Engineer: How does a small helical binder grip a site made largely of loops, where exposed aromatic rings lie among charges of both signs? The target is a cell wall hydrolase SleB domain-containing protein from Bacillales.

Target sequence: MAIGDPLTSKSQLYGRDSVDLLARTLYGETRGDSTSRVAVAYVIMNRKNNSTYYEFKNTNTVEAVVLDPGKFSCFNDGDPNLDDVLRPDTSGPQWKNCVNVAANLSSFSNPIADKCFYNTNTRFAQRSYTQNGKLYYNFPGGNTVVVSSKISIGEHMFFNYVM

Starting minibinder: DELRRKLRDYLFYLPRYLRLDEEDAWRKFRKAYIVEWMRRNGLYDDDYSHGPFDWDNVLDEEQERELRELFRELLEEYRRR

Analyst: It has to offset the cost of stripping water from those charges, through packing and well-placed polar partners. All structures and binding effects here are computed estimates, untested by experiment. The starting design, our first baseline, has no reliable modeled pose.

Engineer: What does Y10->F/D47->E do, in binder helices 1 and 3?

Analyst: Predicted affinity is higher, and a defined pose appears. F10 packs against target Y14. E47 forms a salt bridge with target R127 and hydrogen bonds with N119 and Y137, while touching F139 and P140. Glutamate's extra methylene may supply the necessary reach, though either replacement could be responsible. Both carry forward.

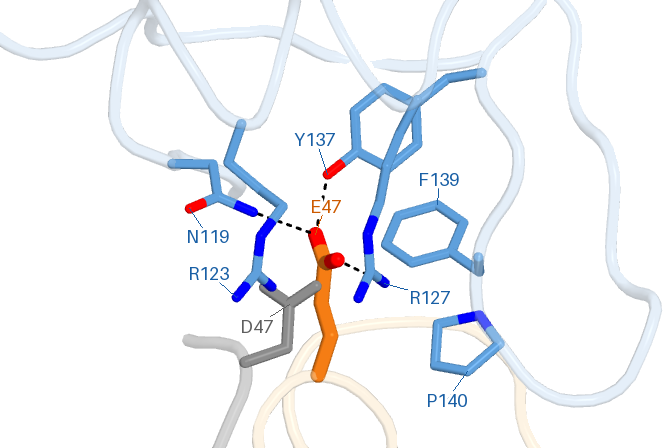
D47->E near target N119, R127 and Y137, with the old side chain gray, the new one orange and target residues blue. Dashes in these pictures mark polar contacts in a single prediction; the text counts only contacts that most of the models share.

Engineer: And Y17->R/R39->I/F53->Q, in helix 1, helix 2 and a loop?

Analyst: The predicted effect is positive, making this the baseline. Position 17 trades packing on target Y14 and G15 for a salt bridge with E63. I39 still rests on target N76 but loses arginine's hydrogen bond to the D77 backbone. Q53, like phenylalanine, only grazes the target. The new charge pair is a plausible contributor.

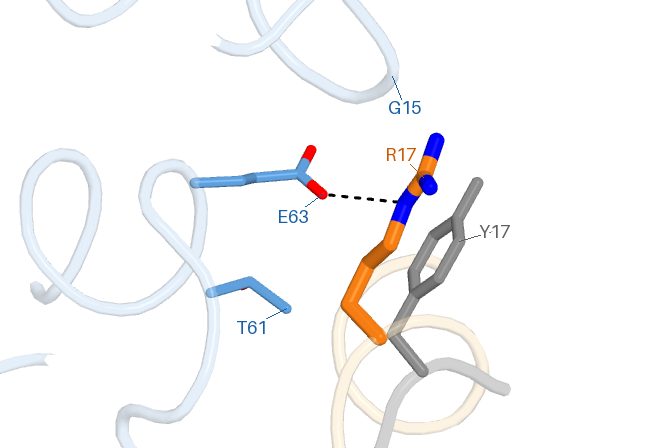
Y17->R with target G15, T61 and E63.

Engineer: What about L14->F in helix 1, with D46->E/E47->R in helix 3?

Analyst: Predicted affinity is lower, so the baseline stays. F14 gains packing on target Y14, A64, L67 and D68. However, E46 loses aspartate's salt bridge to target R123, and binder R47 gives up the bonds to N119, Y137 and R127. Those losses probably outweigh the added packing.

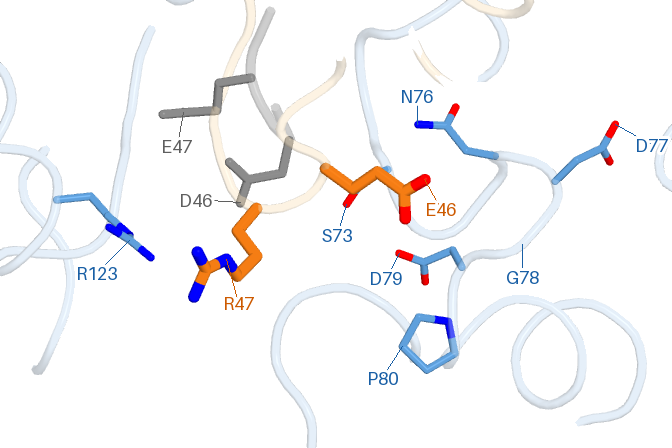
E47->R/D46->E with target S73, D79 and R123.

Engineer: How does K31->D/D45->Y/E47->K fare, spanning helix 2, a loop and helix 3?

Analyst: Its predicted effect is strongly negative, and it is dropped. Position 31 loses a salt bridge to target E55, while 45 and 47 both lose theirs to R127. K47 lies against target S73 instead. Removing two acids beside an arginine is likely costly.

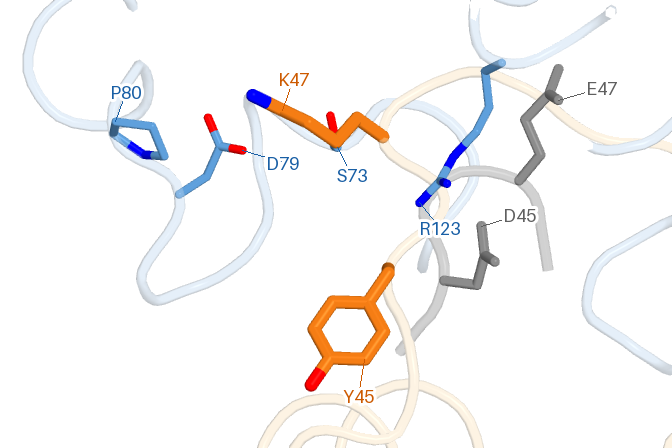
E47->K/D45->Y with target S73, D79 and R123.

Engineer: What follows from R27->E in helix 2 and P52->R in a loop?

Analyst: Higher predicted affinity, and both are kept. E27 hydrogen bonds to target Y54, where arginine had no lasting contact. R52 retains proline's packing on target F139 and Y161 and adds N143, perhaps because its long chain can lie along the rings and reach further.

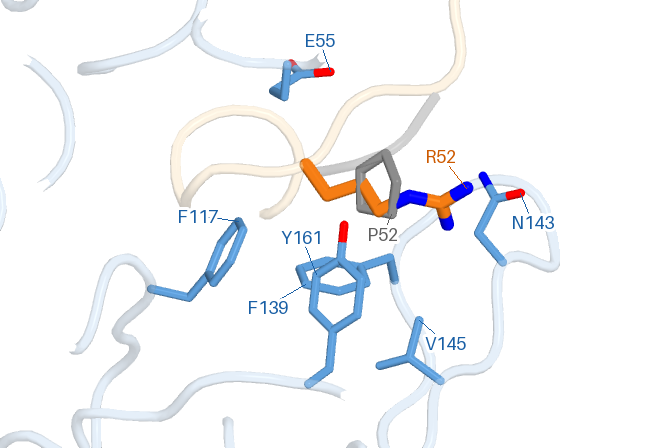
P52->R with target F139, N143 and Y161.

Engineer: Then E27->Y, with Y48->E in helix 3?

Analyst: Predicted affinity is essentially unchanged, so the baseline stands. Y27 merely brushes target Y54, and E48 exchanges packing on P140 for faint contact with K71 and F72. Binder E47 also loses its bond to target N119. The contacts don't explain why this costs so little.

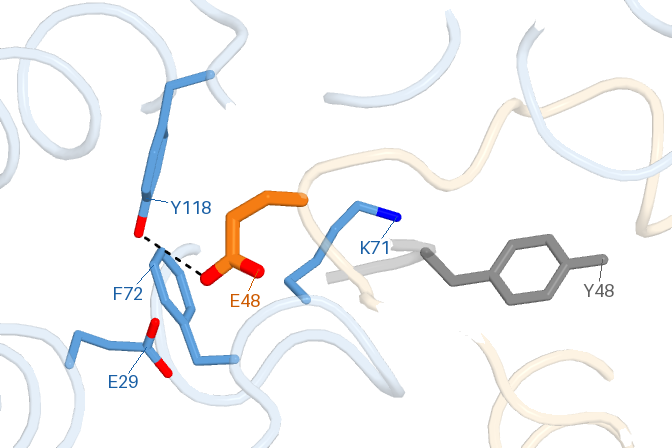
Y48->E with target K71, F72 and Y118.

Engineer: What happens with K6->Q/A32->F/R81->Q, in helix 1, helix 2 and the tail?

Analyst: The predicted effect is positive, and all three carry forward. Q6 holds target D77 through a hydrogen bond in place of lysine's salt bridge. F32 packs on target P69 as alanine did, possibly covering more of the proline ring. Position 81 makes no steady contact either way. No single replacement can take the credit.

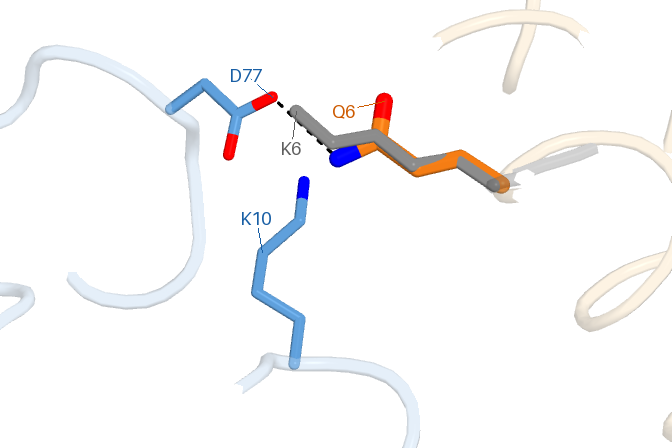
K6->Q with target K10 and D77.

Engineer: And I39->L/E47->K/R52->A?

Analyst: Predicted affinity is much lower, with no dependable pose, so the variant is discarded. In the baseline, I39 touches target N76, R52 touches N143 and Y161, and E47 bonds to N119, Y137 and R127. All three variants with a base at 47 do worse, suggesting repulsion from the target's arginines, although each has other replacements.

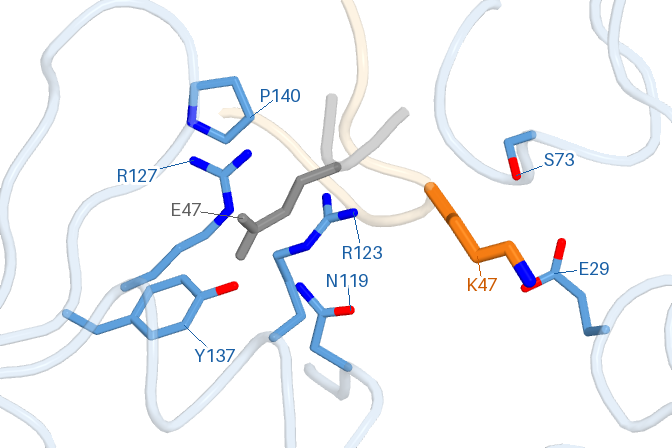
E47->K with target N119, R123, R127 and Y137.

Engineer: What about K28->Y in helix 2 and Y44->F in the following loop?

Analyst: That gives lower predicted affinity, and neither is kept. Y28 packs on target N58, giving up lysine's salt bridge to D68 and hydrogen bond to the K57 backbone. F44 touches target G70 but lacks the hydroxyl that bonded to its backbone. Packing seems not to repay the combined polar losses.

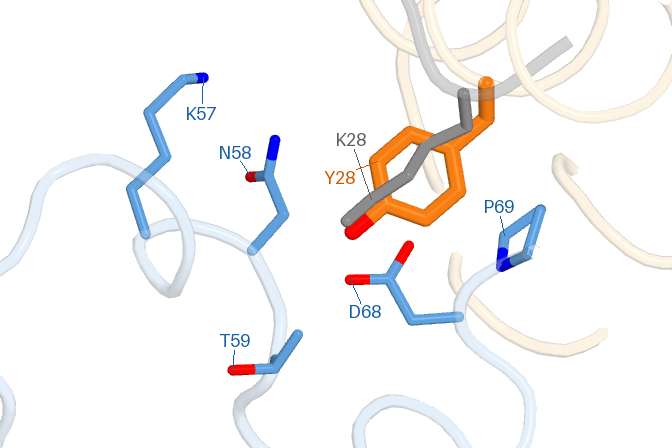
K28->Y with target K57, N58 and D68.

Engineer: How about L20->H/F32->L/H50->S, in the first loop and helices 2 and 3?

Analyst: The predicted effect is sharply negative, and the pose becomes uncertain. The baseline remains, with L20 on target N58, F32 on P69, and H50 lightly touching several target residues, including K71 and F117. Shrinking two side chains and making another polar may erode the fit.

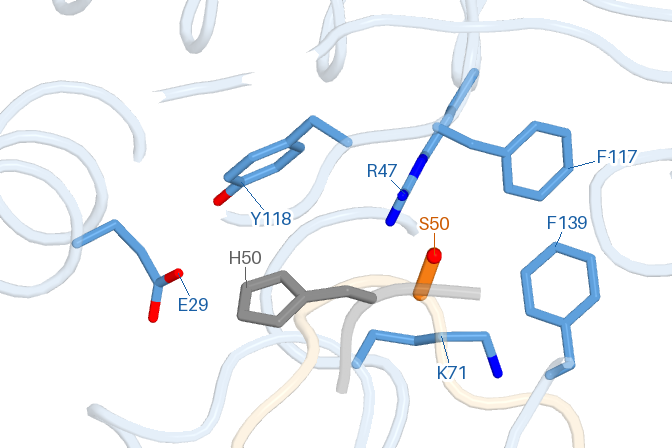
H50->S with target K71, F117 and Y118.

Engineer: What do the loop replacements Y44->W/N57->G bring?

Analyst: Predicted affinity is higher, giving a new baseline. W44 packs on target G70 in place of tyrosine's hydrogen bond, and a broad ring may suit the backbone that glycine leaves exposed. Binder position 57 has no steady contact before or after, but could affect loop shape. Binder H50 gains a bond to the target Y118 backbone, while D45 loses its bridge to R127.

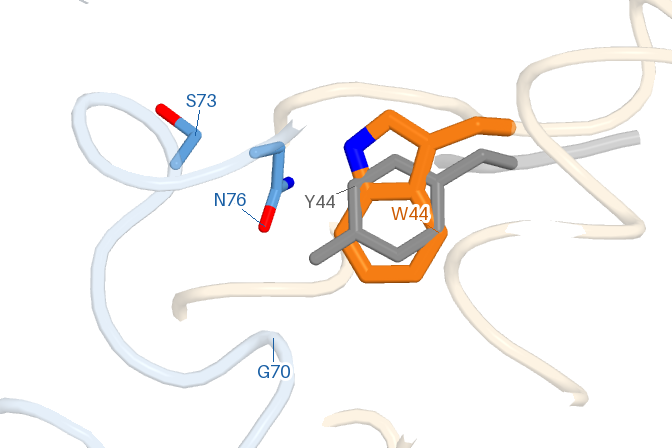
Y44->W with target G70, S73 and N76.

Engineer: And W44->L/R52->H?

Analyst: Predicted affinity is far lower, with no trustworthy pose, so we keep the baseline. There, W44 lies on target G70 and R52 on G141. These smaller side chains may be unable to cover the two glycines.

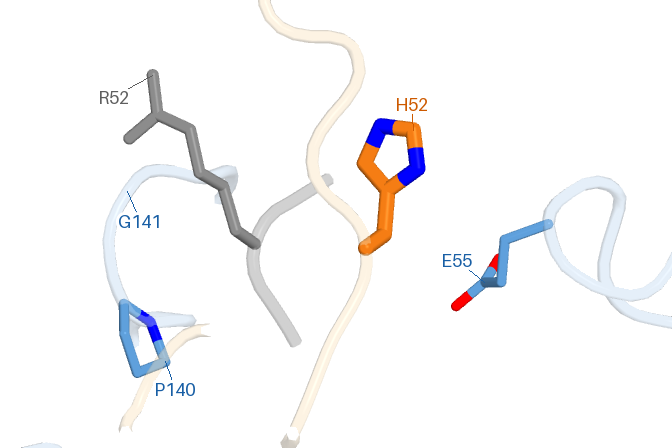
R52->H with target E55, P140 and G141.

Engineer: What of R17->W/R52->E, plus S49->Q in helix 3?

Analyst: A large negative effect is predicted, and none carries forward. W17 packs on target A64 but forfeits the E63 salt bridge. Q49 stays on target K71 and adds a bond to the S73 backbone. E52 leaves target G141 and bonds to Y161, but sits against E55, another acid. Binder R40 also loses its bridge to target D77. Poorer charge pairing probably outweighs the new hydrogen bonds.

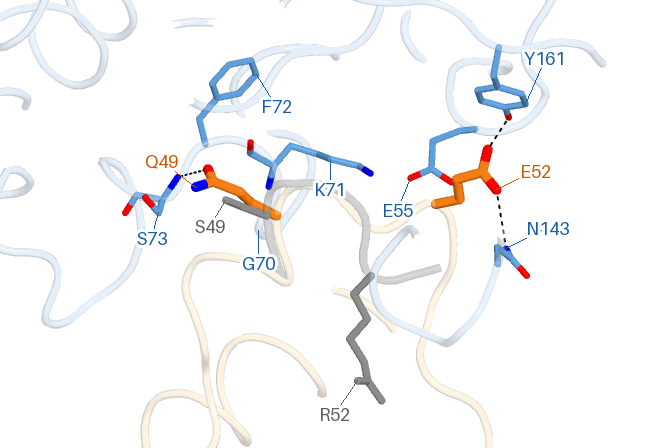
R52->E/S49->Q with target E55, K71, S73 and Y161.

Engineer: How does the loop pair W44->S/D54->N fare?

Analyst: Predicted affinity is markedly lower, and the baseline holds. S44 loses contact with target G70, and N54 loses aspartate's slight touch on G141. The pose shifts, with binder V35 also leaving G70. Since D54 hardly engages the target, losing the tryptophan is the likelier cause.

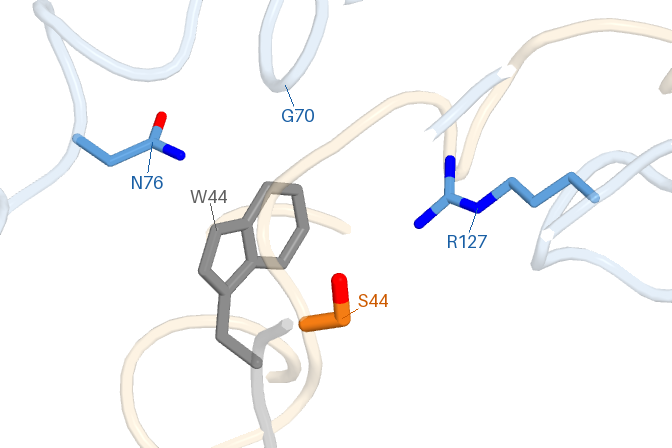
W44->S with target G70, N76 and R127.

Engineer: And K28->H/E36->V, both in helix 2?

Analyst: The predicted effect is negative, so both are dropped. H28, like tyrosine earlier, settles on target N58 without the D68 salt bridge. V36 escapes glutamate's proximity to the like-charged target D77 but loses its bridge to K10. The binder's R40 bridge to target D77 also goes. These charge pairs appear to matter collectively.

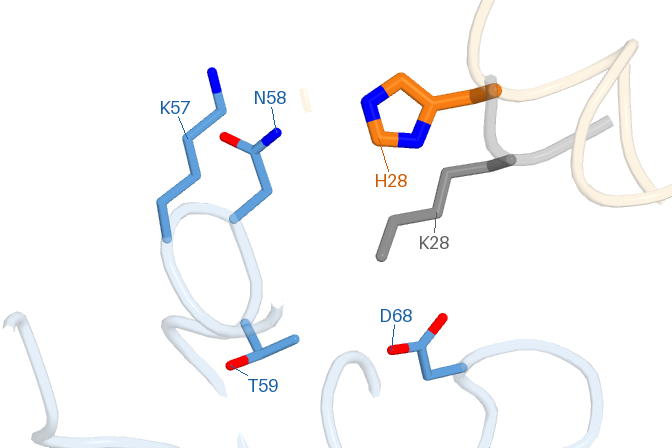
K28->H with target K57, N58 and D68.

Engineer: Which design comes out best overall?

Analyst: The baseline established by Y44->W/N57->G. Its predicted affinity is much higher than the start's, and its interface is modeled with confidence.

Final sequence: DELRRQLRDFLFYLPRRLRLDEEDAWEKFRKFYIVEWMIRNGLWDDEYSHGRQDWDGVLDEEQERELRELFRELLEEYRRQ

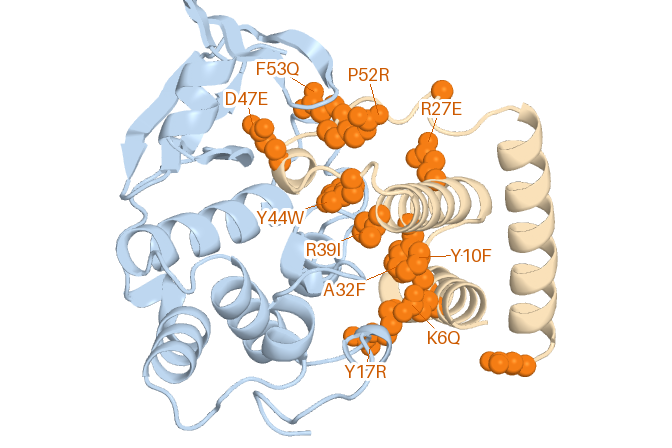
The whole final complex, with the target pale blue, the binder pale orange and side chains that differ from the start as orange spheres.

Engineer: So what does this target want from a binder?

Analyst: The predictions favor glutamate at binder position 47, pairing with target R123 and R127 and hydrogen bonding to N119. They also favor bases facing the target's acids, with binder R17 at E63, K28 at D68 and R40 at D77, while the binder's acidic E36 meets target K10.

For packing, they favor binder F10 on target Y14 and P69, F32 and V35 on P69, a large aromatic such as W44 on G70, and a long side chain such as R52 by G141. Because replacements come in groups, each preference is an inference. The modeled outcomes argue against a base at 47, a smaller nonaromatic residue at 44, an acid or short side chain at 52, and trading the salt bridges at 17 and 28 for ring packing.